# Nanobody design against a Snodgrassella winged helix-turn-helix protein

The target was a winged helix-turn-helix domain-containing protein from Snodgrassella, and the sequence used may represent only one domain of it.

Target sequence: MTTKAAQTIQILEYMRAGNSITPIEALQLFGCMRLGARIYDLKQDGHVINTLMVKDEKSGVRYARYSLASLD

Starting nanobody (VHH): EVQLVESGGGLVQAGGSLGLSCSASGLTSSLLITGWYRQAPGKQREFVARIFSNGFLEYADTVKGRFTISRDNAKNTVYLQMNSLKPEDTAVYYCSSYSRGGSTYWGQGTLVTVSS

A model of the two together, with the target as the first chain:
Amino acid sequence: MTTKAAQTIQILEYMRAGNSITPIEALQLFGCMRLGARIYDLKQDGHVINTLMVKDEKSGVRYARYSLASLD
Amino acid sequence: EVQLVESGGGLVQAGGSLGLSCSASGLTSSLLITGWYRQAPGKQREFVARIFSNGFLEYADTVKGRFTISRDNAKNTVYLQMNSLKPEDTAVYYCSSYSRGGSTYWGQGTLVTVSS
Repeated sequence: MTTKAAQTIQILEYMRAGNSITPIEALQLFGCMRLGARIYDLKQDGHVINTLMVKDEKSGVRYARYSLASLD
Repeated sequence: EVQLVESGGGLVQAGGSLGLSCSASGLTSSLLITGWYRQAPGKQREFVARIFSNGFLEYADTVKGRFTISRDNAKNTVYLQMNSLKPEDTAVYYCSSYSRGGSTYWGQGTLVTVSS
């Protein structure tokens, strides 16, 4: 199993357990430096994923928070 | 067996403050993340705040500047201080954690009602 495939599974299972995930979480928990790419892969596999764009008003940095759309 | 128990919910007027706590028991491995989600009736559960074992914090945009998450490791307790409360903050608040062993745990929830 490739590192990308292992990370994709970990991220999916994390979200399936009810968590949202951000790039910092993916890095800290799973060593994933490219959460967006893993989310793209999950979407290609048919998962419906909510994306909430978050902006830090002080710094202007934008990042995404992802969650599975169909948990509830 | 790990159990998360929330407390501190209640009725508060808009503009007021309320403190929530989440106590963990039965730990067999360290918790990497502990945090809070909330769910209003008829809506999806949404992220509120979380604290990482290394001290990093994350907040939802809707609560930044008003809510503060903190941790007391000696008590295995995570706190959510909610200030400047608004009616749209009304929800059941759930504590959640993710362990080094790869498991996610959820509390039973505590109701926060903010009246105008």

Residues are numbered sequentially along each chain, without an antibody numbering scheme. The target's site comprised a helical patch (Y14, A17, I24, E25, Q28, L29, F30), loop residues including G18, N19, S20, T22 and E57, and a strand surface including V54, K55, Y63 and R65. The nanobody met it with its three CDR loops and part of its framework.

All structures and binding effects described here were computed rather than measured, and may be mistaken. In each round, replacements were made in the best nanobody so far, called the incumbent.

1. E58F in CDR2 and Y98F in CDR3, scored together against the target, gave a large predicted loss in affinity. E58 had hydrogen-bonded to the target's T22 and lain against I24, while Y98 rested on the target's Y14, L29 and F30. The variant could not be placed reliably. Both replacements removed polar groups, but their effects could not be separated, and the starting design remained the incumbent.

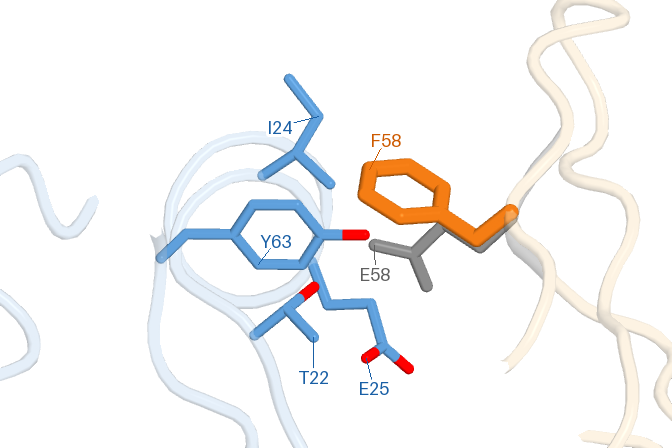
E58F overlaid on the earlier pose near target T22, I24, E25 and Y63, with the old side chain gray, the new one orange and target residues blue. Here and below, any dashes link polar atoms that lie close in one sampled model; only those that persist from model to model count as bonds in the text.

2. Binding-wise, the N54Q variant in CDR2 was predicted to be impaired, and it was dropped. N54 had only grazed the target's Q28. Glutamine kept the amide and added a methylene, yet no dependable binding mode emerged. So light a contact did little to explain the loss.

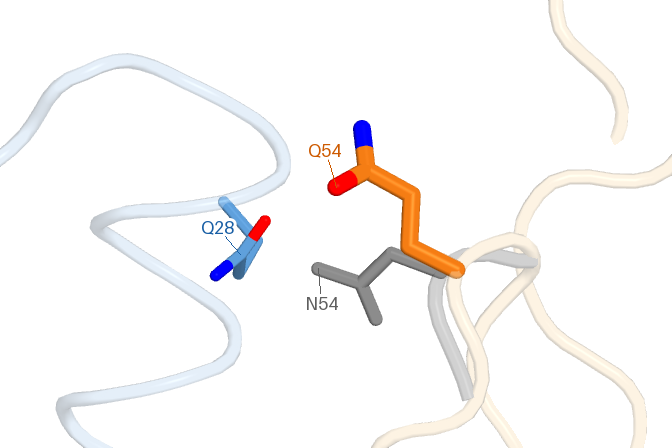
N54Q overlaid on the earlier pose beside target Q28.

3. When N54R was applied, contact with the target was expected to weaken sharply. A long, charged side chain took the place of the small amide beside the target's Q28, and the position of the nanobody became uncertain. Together with round 2, this suggested that the position tolerated extra length poorly. N54 stayed.

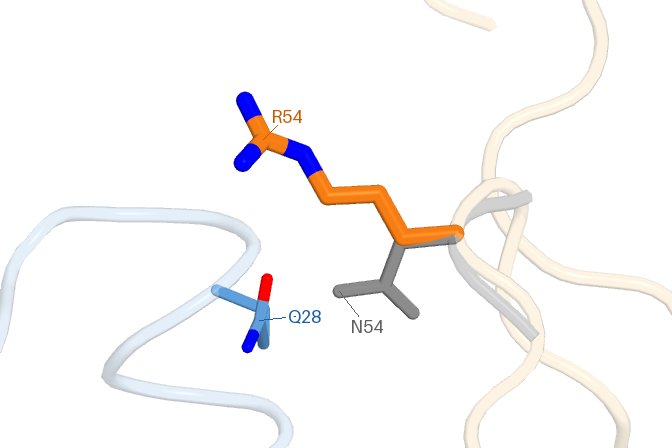
N54R overlaid on the earlier pose beside target Q28.

4. Of the incumbent and the S96P variant, altered at the base of CDR3, the better predicted binder was the incumbent. S96 had made only marginal contact with the target's N19, and the variant had no convincing fit. Proline lacks a backbone NH and may have disturbed the strand leading into the loop.

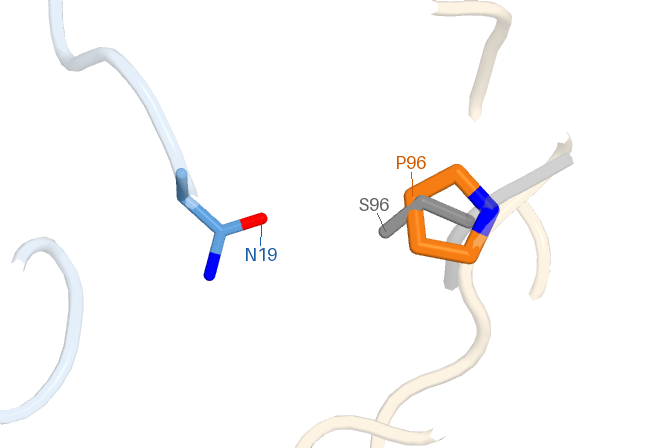
S96P overlaid on the earlier pose near target N19.

5. Variant S96Q showed a large computed loss in affinity and was discarded. Glutamine might have reached further toward the target's N19, but no trustworthy complex resulted. Since proline had also fared badly, the small serine perhaps mattered more for local shape than for its faint contact.

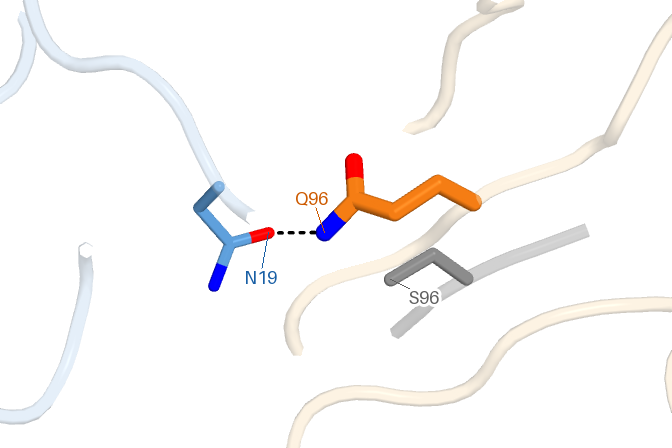
S96Q near target N19.

6. With F52L and F56H, both in CDR2, modelled binding was improved. L52 lay against the target's E25 and Q28, as phenylalanine had. H56 settled against the target's I24, whereas F56 had merely brushed Q28. The binder's R50 also traded a hydrogen bond to the target's S20 for one to N19, while keeping its hold on the S20 backbone. The smaller side chains may have let the loop sit closer, although this round could not credit either alone. The pair became part of the incumbent.

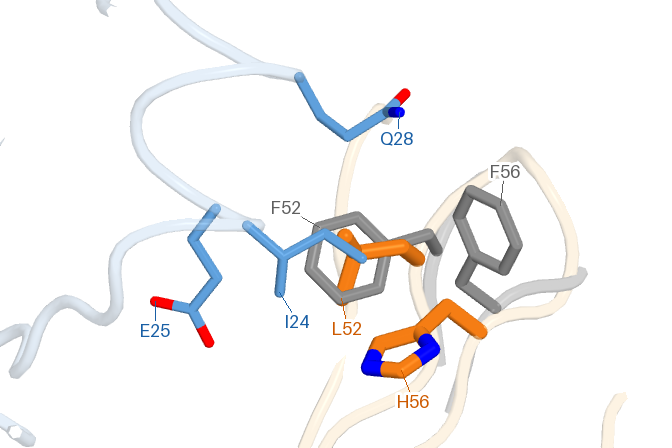
F52L and F56H with target I24, E25 and Q28.

7. When N54Q and E58P were applied in CDR2, the interaction was predicted to weaken greatly, and both were rejected. N54 had still been at the edge of the target's Q28. E58 now combined its hydrogen bond to the target's T22 with a salt bridge to R65, and proline could supply neither. The variant found no reliable placement, but N54Q had already been unfavorable alone, so proline's share of the loss was unknown.

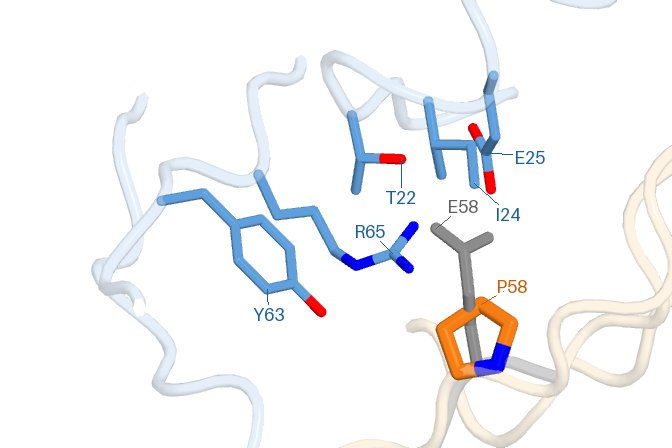
E58P overlaid on the earlier pose among target T22, I24, E25, Y63 and R65.

8. Between the incumbent and the CDR2 variant carrying L52T and N54T, neither was clearly the better predicted binder. Each threonine only skimmed the target's Q28, so the packing that L52 had provided against E25 and Q28 was largely gone. The binder's R50 lost its hydrogen bonds to the target's Y14, N19 and S20 backbone, while E58 gained a hydrogen bond and close contact with the target's Y63. These changes may have offset one another. The incumbent was retained.

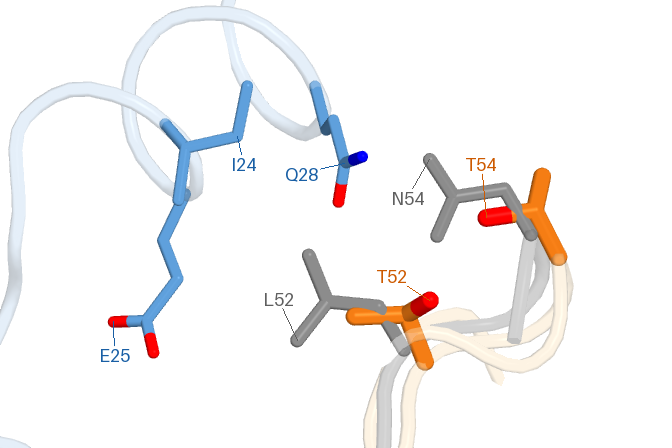
L52T and N54T with target I24, E25 and Q28.

9. Variant I33A in CDR1 gave a predicted gain in affinity and became the incumbent. Isoleucine had pressed against the target's E25 and L29, whereas alanine hardly reached L29. Elsewhere, the binder's framework Y37 gained a hydrogen bond and packing with the target's N19, and E58 closed against T22. The binder's R50 gave up its hydrogen bonds to the target's Y14 and N19 and its packing against E25. Removing bulk apparently let the surfaces settle differently, a reminder that a side chain can touch the target without being the best choice there.

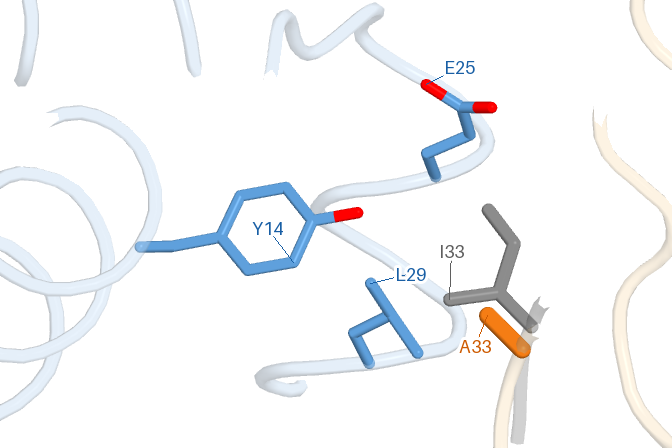
I33A with target Y14, E25 and L29.

10. Predicted binding was severely impaired by R50P in CDR2 together with T104W in CDR3, and neither was kept. R50 had formed a salt bridge with the target's E25 and a hydrogen bond to the S20 backbone. T104 had rested on the target's A17 and hydrogen-bonded to N19. No credible complex was obtained, and either the lost arginine or the bulky tryptophan could have been responsible.

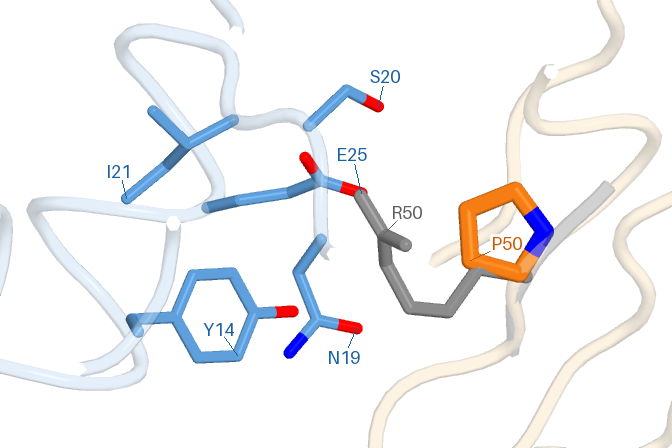
R50P overlaid on the earlier pose near target Y14, N19, S20, I21 and E25.

11. With L52E applied in CDR2, the hold on the target was expected to weaken markedly. Leucine had offered a neutral surface to the target's E25 and Q28, and the variant's orientation could not be established. Glutamate would have brought a negative charge next to E25, so repulsion was a plausible cause. L52 stayed.

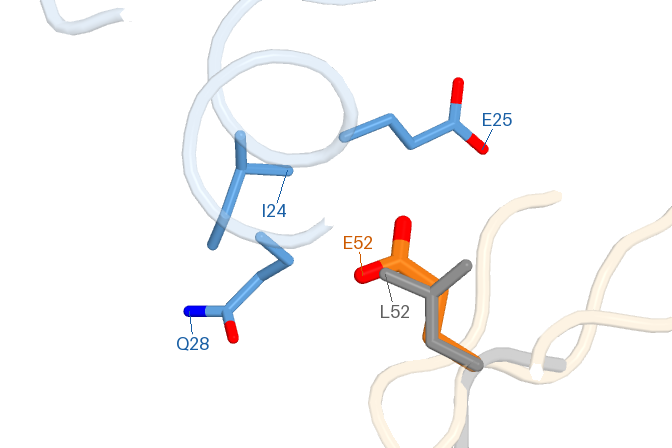
L52E overlaid on the earlier pose near target I24, E25 and Q28.

12. Of the incumbent and the Y98P variant in CDR3, the incumbent was by far the better predicted binder. The tyrosine ring had covered the hydrophobic patch formed by the target's Y14, L29 and F30. Proline offered much less surface and restricted the backbone, which probably explained why no well-defined complex remained.

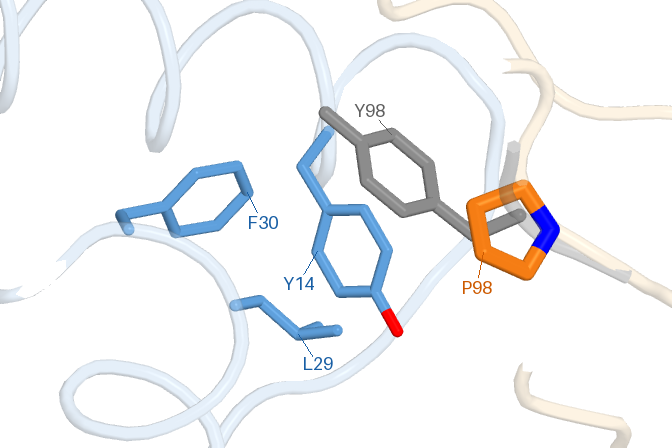
Y98P overlaid on the earlier pose near target Y14, L29 and F30.

13. E58W in CDR2 and S96T in CDR3 together produced a large computed loss in affinity and were set aside. E58 had lain against the target's T22, E25 and Y63, with a hydrogen bond to Y63 and a salt bridge to R65. S96 had scarcely met the target's N19. The variant's placement was doubtful. Losing the carboxylate was a possible cause, but position 96 had also proved sensitive.

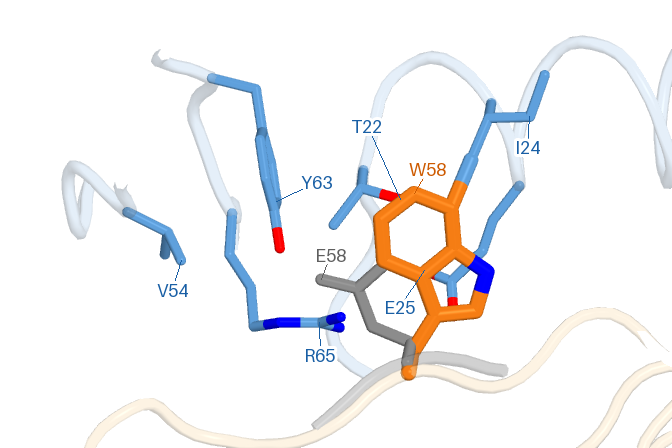
E58W among target T22, I24, E25, V54, Y63 and R65.

14. Binding-wise, the Y98D variant in CDR3 was predicted to be greatly impaired, and tyrosine was kept. Aspartate put a short, charged group where the ring had met the target's Y14, L29 and F30, and no secure fit was found. Proline and aspartate differ chemically but both lack a broad ring face, which suggested that covering this patch mattered.

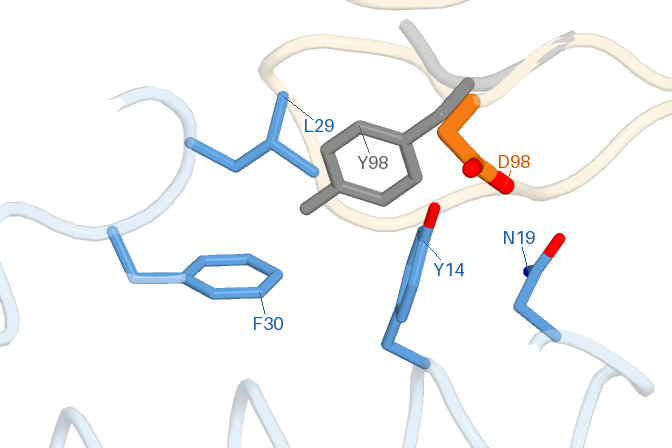
Y98D overlaid on the earlier pose near target Y14, N19, L29 and F30.

15. When R50F was applied in CDR2, modelled binding weakened drastically. Phenylalanine could neither pair with the target's E25 nor donate a hydrogen bond to the S20 backbone, and the complex was left unresolved. Unlike round 10, this round isolated position 50, and it implied that bulk was no substitute for arginine's charge and hydrogen bonding. R50 stayed.

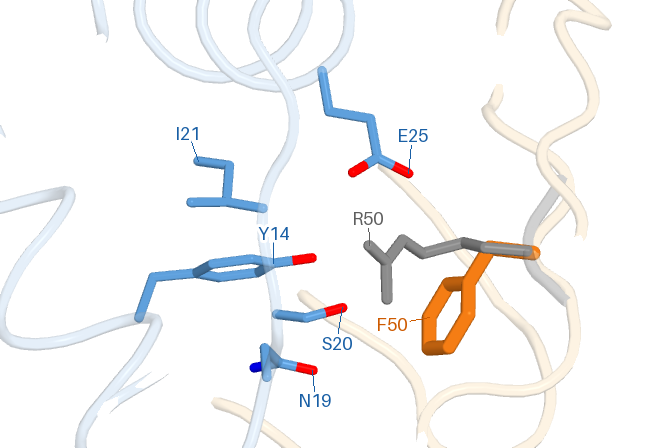
R50F overlaid on the earlier pose near target Y14, N19, S20, I21 and E25.

16. Of the incumbent and the Y59R variant in CDR2, the better predicted binder was the variant, which took over as incumbent. Y59 had made a backbone hydrogen bond with the target's R65. R59 instead formed a salt bridge with the target's E57. The long, positive side chain probably helped by engaging an acidic loop residue that tyrosine had left unused.

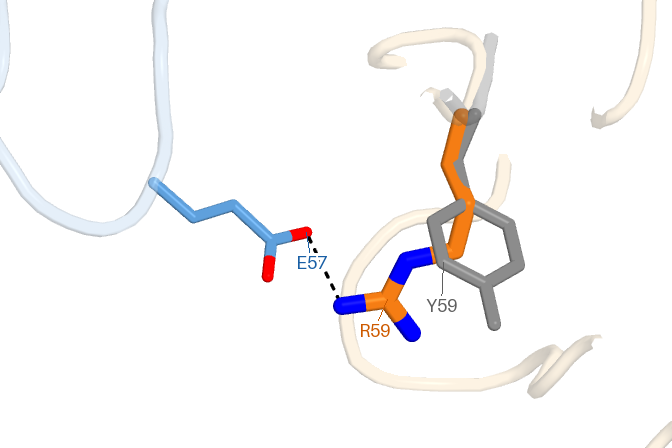
Y59R with target E57.

17. Variant L52F, which restored the original CDR2 residue, showed a large predicted loss in affinity and was not adopted. Leucine's contact with the target's E25 and Q28 gave way to an uncertain arrangement. The starting design had accommodated phenylalanine, so the ring was perhaps a poor fit only now that H56, A33 and R59 were present. In this setting, leucine was favored in its own right.

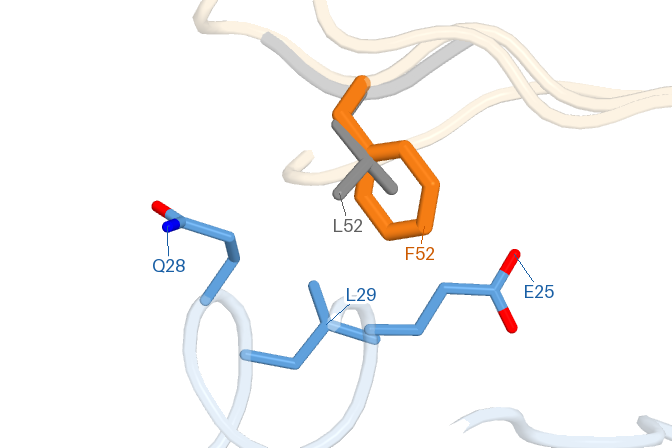
L52F overlaid on the earlier pose near target E25, Q28 and L29.

18. With L32F in CDR1 and E58R in CDR2, computed binding was heavily impaired, and both were dropped. L32 had leaned on the target's L29, while E58 hydrogen-bonded to the target's T22 and Y63 and paired with R65. The variant could not be positioned with confidence. Arginine might have suited the nearby E25, but it would also have faced the like charge of R65. The larger ring at position 32 may have contributed too.

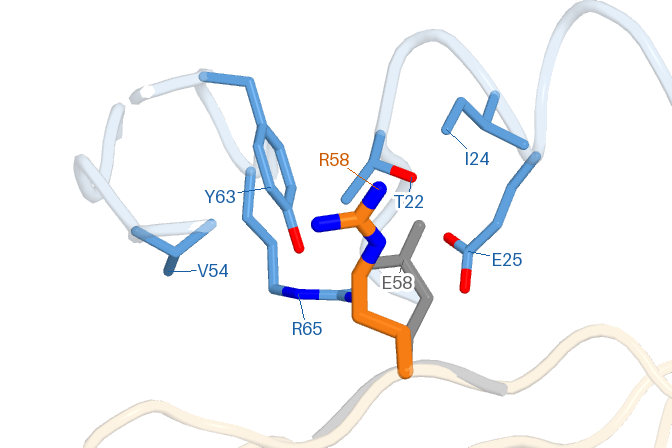
E58R among target T22, I24, E25, V54, Y63 and R65.

19. When E58M was applied in CDR2, contact with the target was expected to weaken. Methionine still touched the target's E25, but it lost the hydrogen bonds and packing with T22 and Y63 and the salt bridge to R65. As the only replacement tested alone at this position, it suggested that the carboxylate's interactions outweighed the cost of lying near the acidic E25. The incumbent stood.

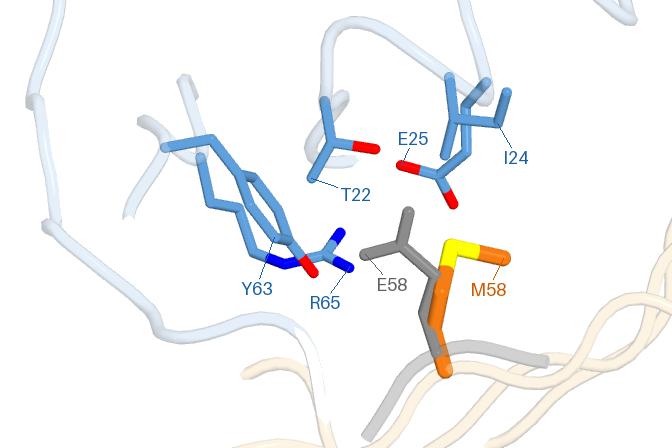
E58M among target T22, I24, E25, Y63 and R65.

The best design overall was the incumbent from round 16, carrying I33A, F52L, F56H and Y59R. It was predicted to bind far better than the starting design, and its interface was modelled with confidence.

Final nanobody: EVQLVESGGGLVQAGGSLGLSCSASGLTSSLLATGWYRQAPGKQREFVARILSNGHLERADTVKGRFTISRDNAKNTVYLQMNSLKPEDTAVYYCSSYSRGGSTYWGQGTLVTVSS

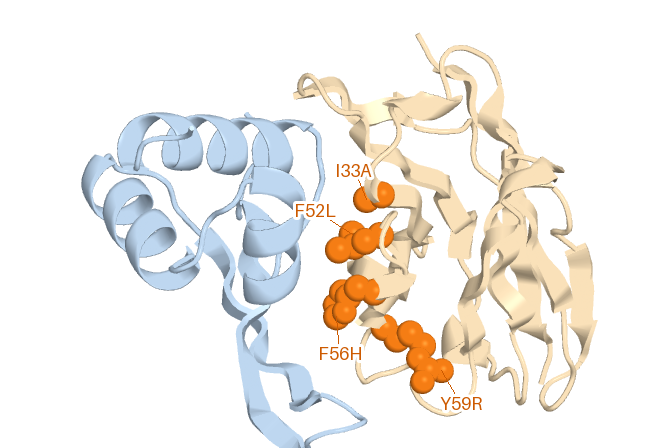
The whole final complex, with the target pale blue, the binder pale orange and side chains that differ from the start shown as orange spheres.

For this target, the predictions favored a binder with well-matched charges in CDR2: R50 for the target's E25 and S20 backbone, E58 for T22, Y63 and R65, and R59 for E57. They also favored a broad aromatic side chain, Y98, over the target's Y14, L29 and F30. Around the helical patch, modest size was preferred, with alanine at binder position 33, leucine at 52, and short residues at 54 and 96. H56 lay against the target's I24, although its contribution was never isolated.

Other binder residues supported the modelled interface without being tested individually. L32 met the target's L29, while Y37, R45, T104 and W106 held the stretch from A17 to S20. F47 lay against the target's R65, and D61 and K64 hydrogen-bonded to its K55 backbone.

The predictions argued against removing the charges at binder positions 50 and 58, losing the ring at 98, lengthening 54, or placing proline or glutamine at 96. At position 52 they disfavored an acid and, once the other retained replacements were in place, a return to phenylalanine.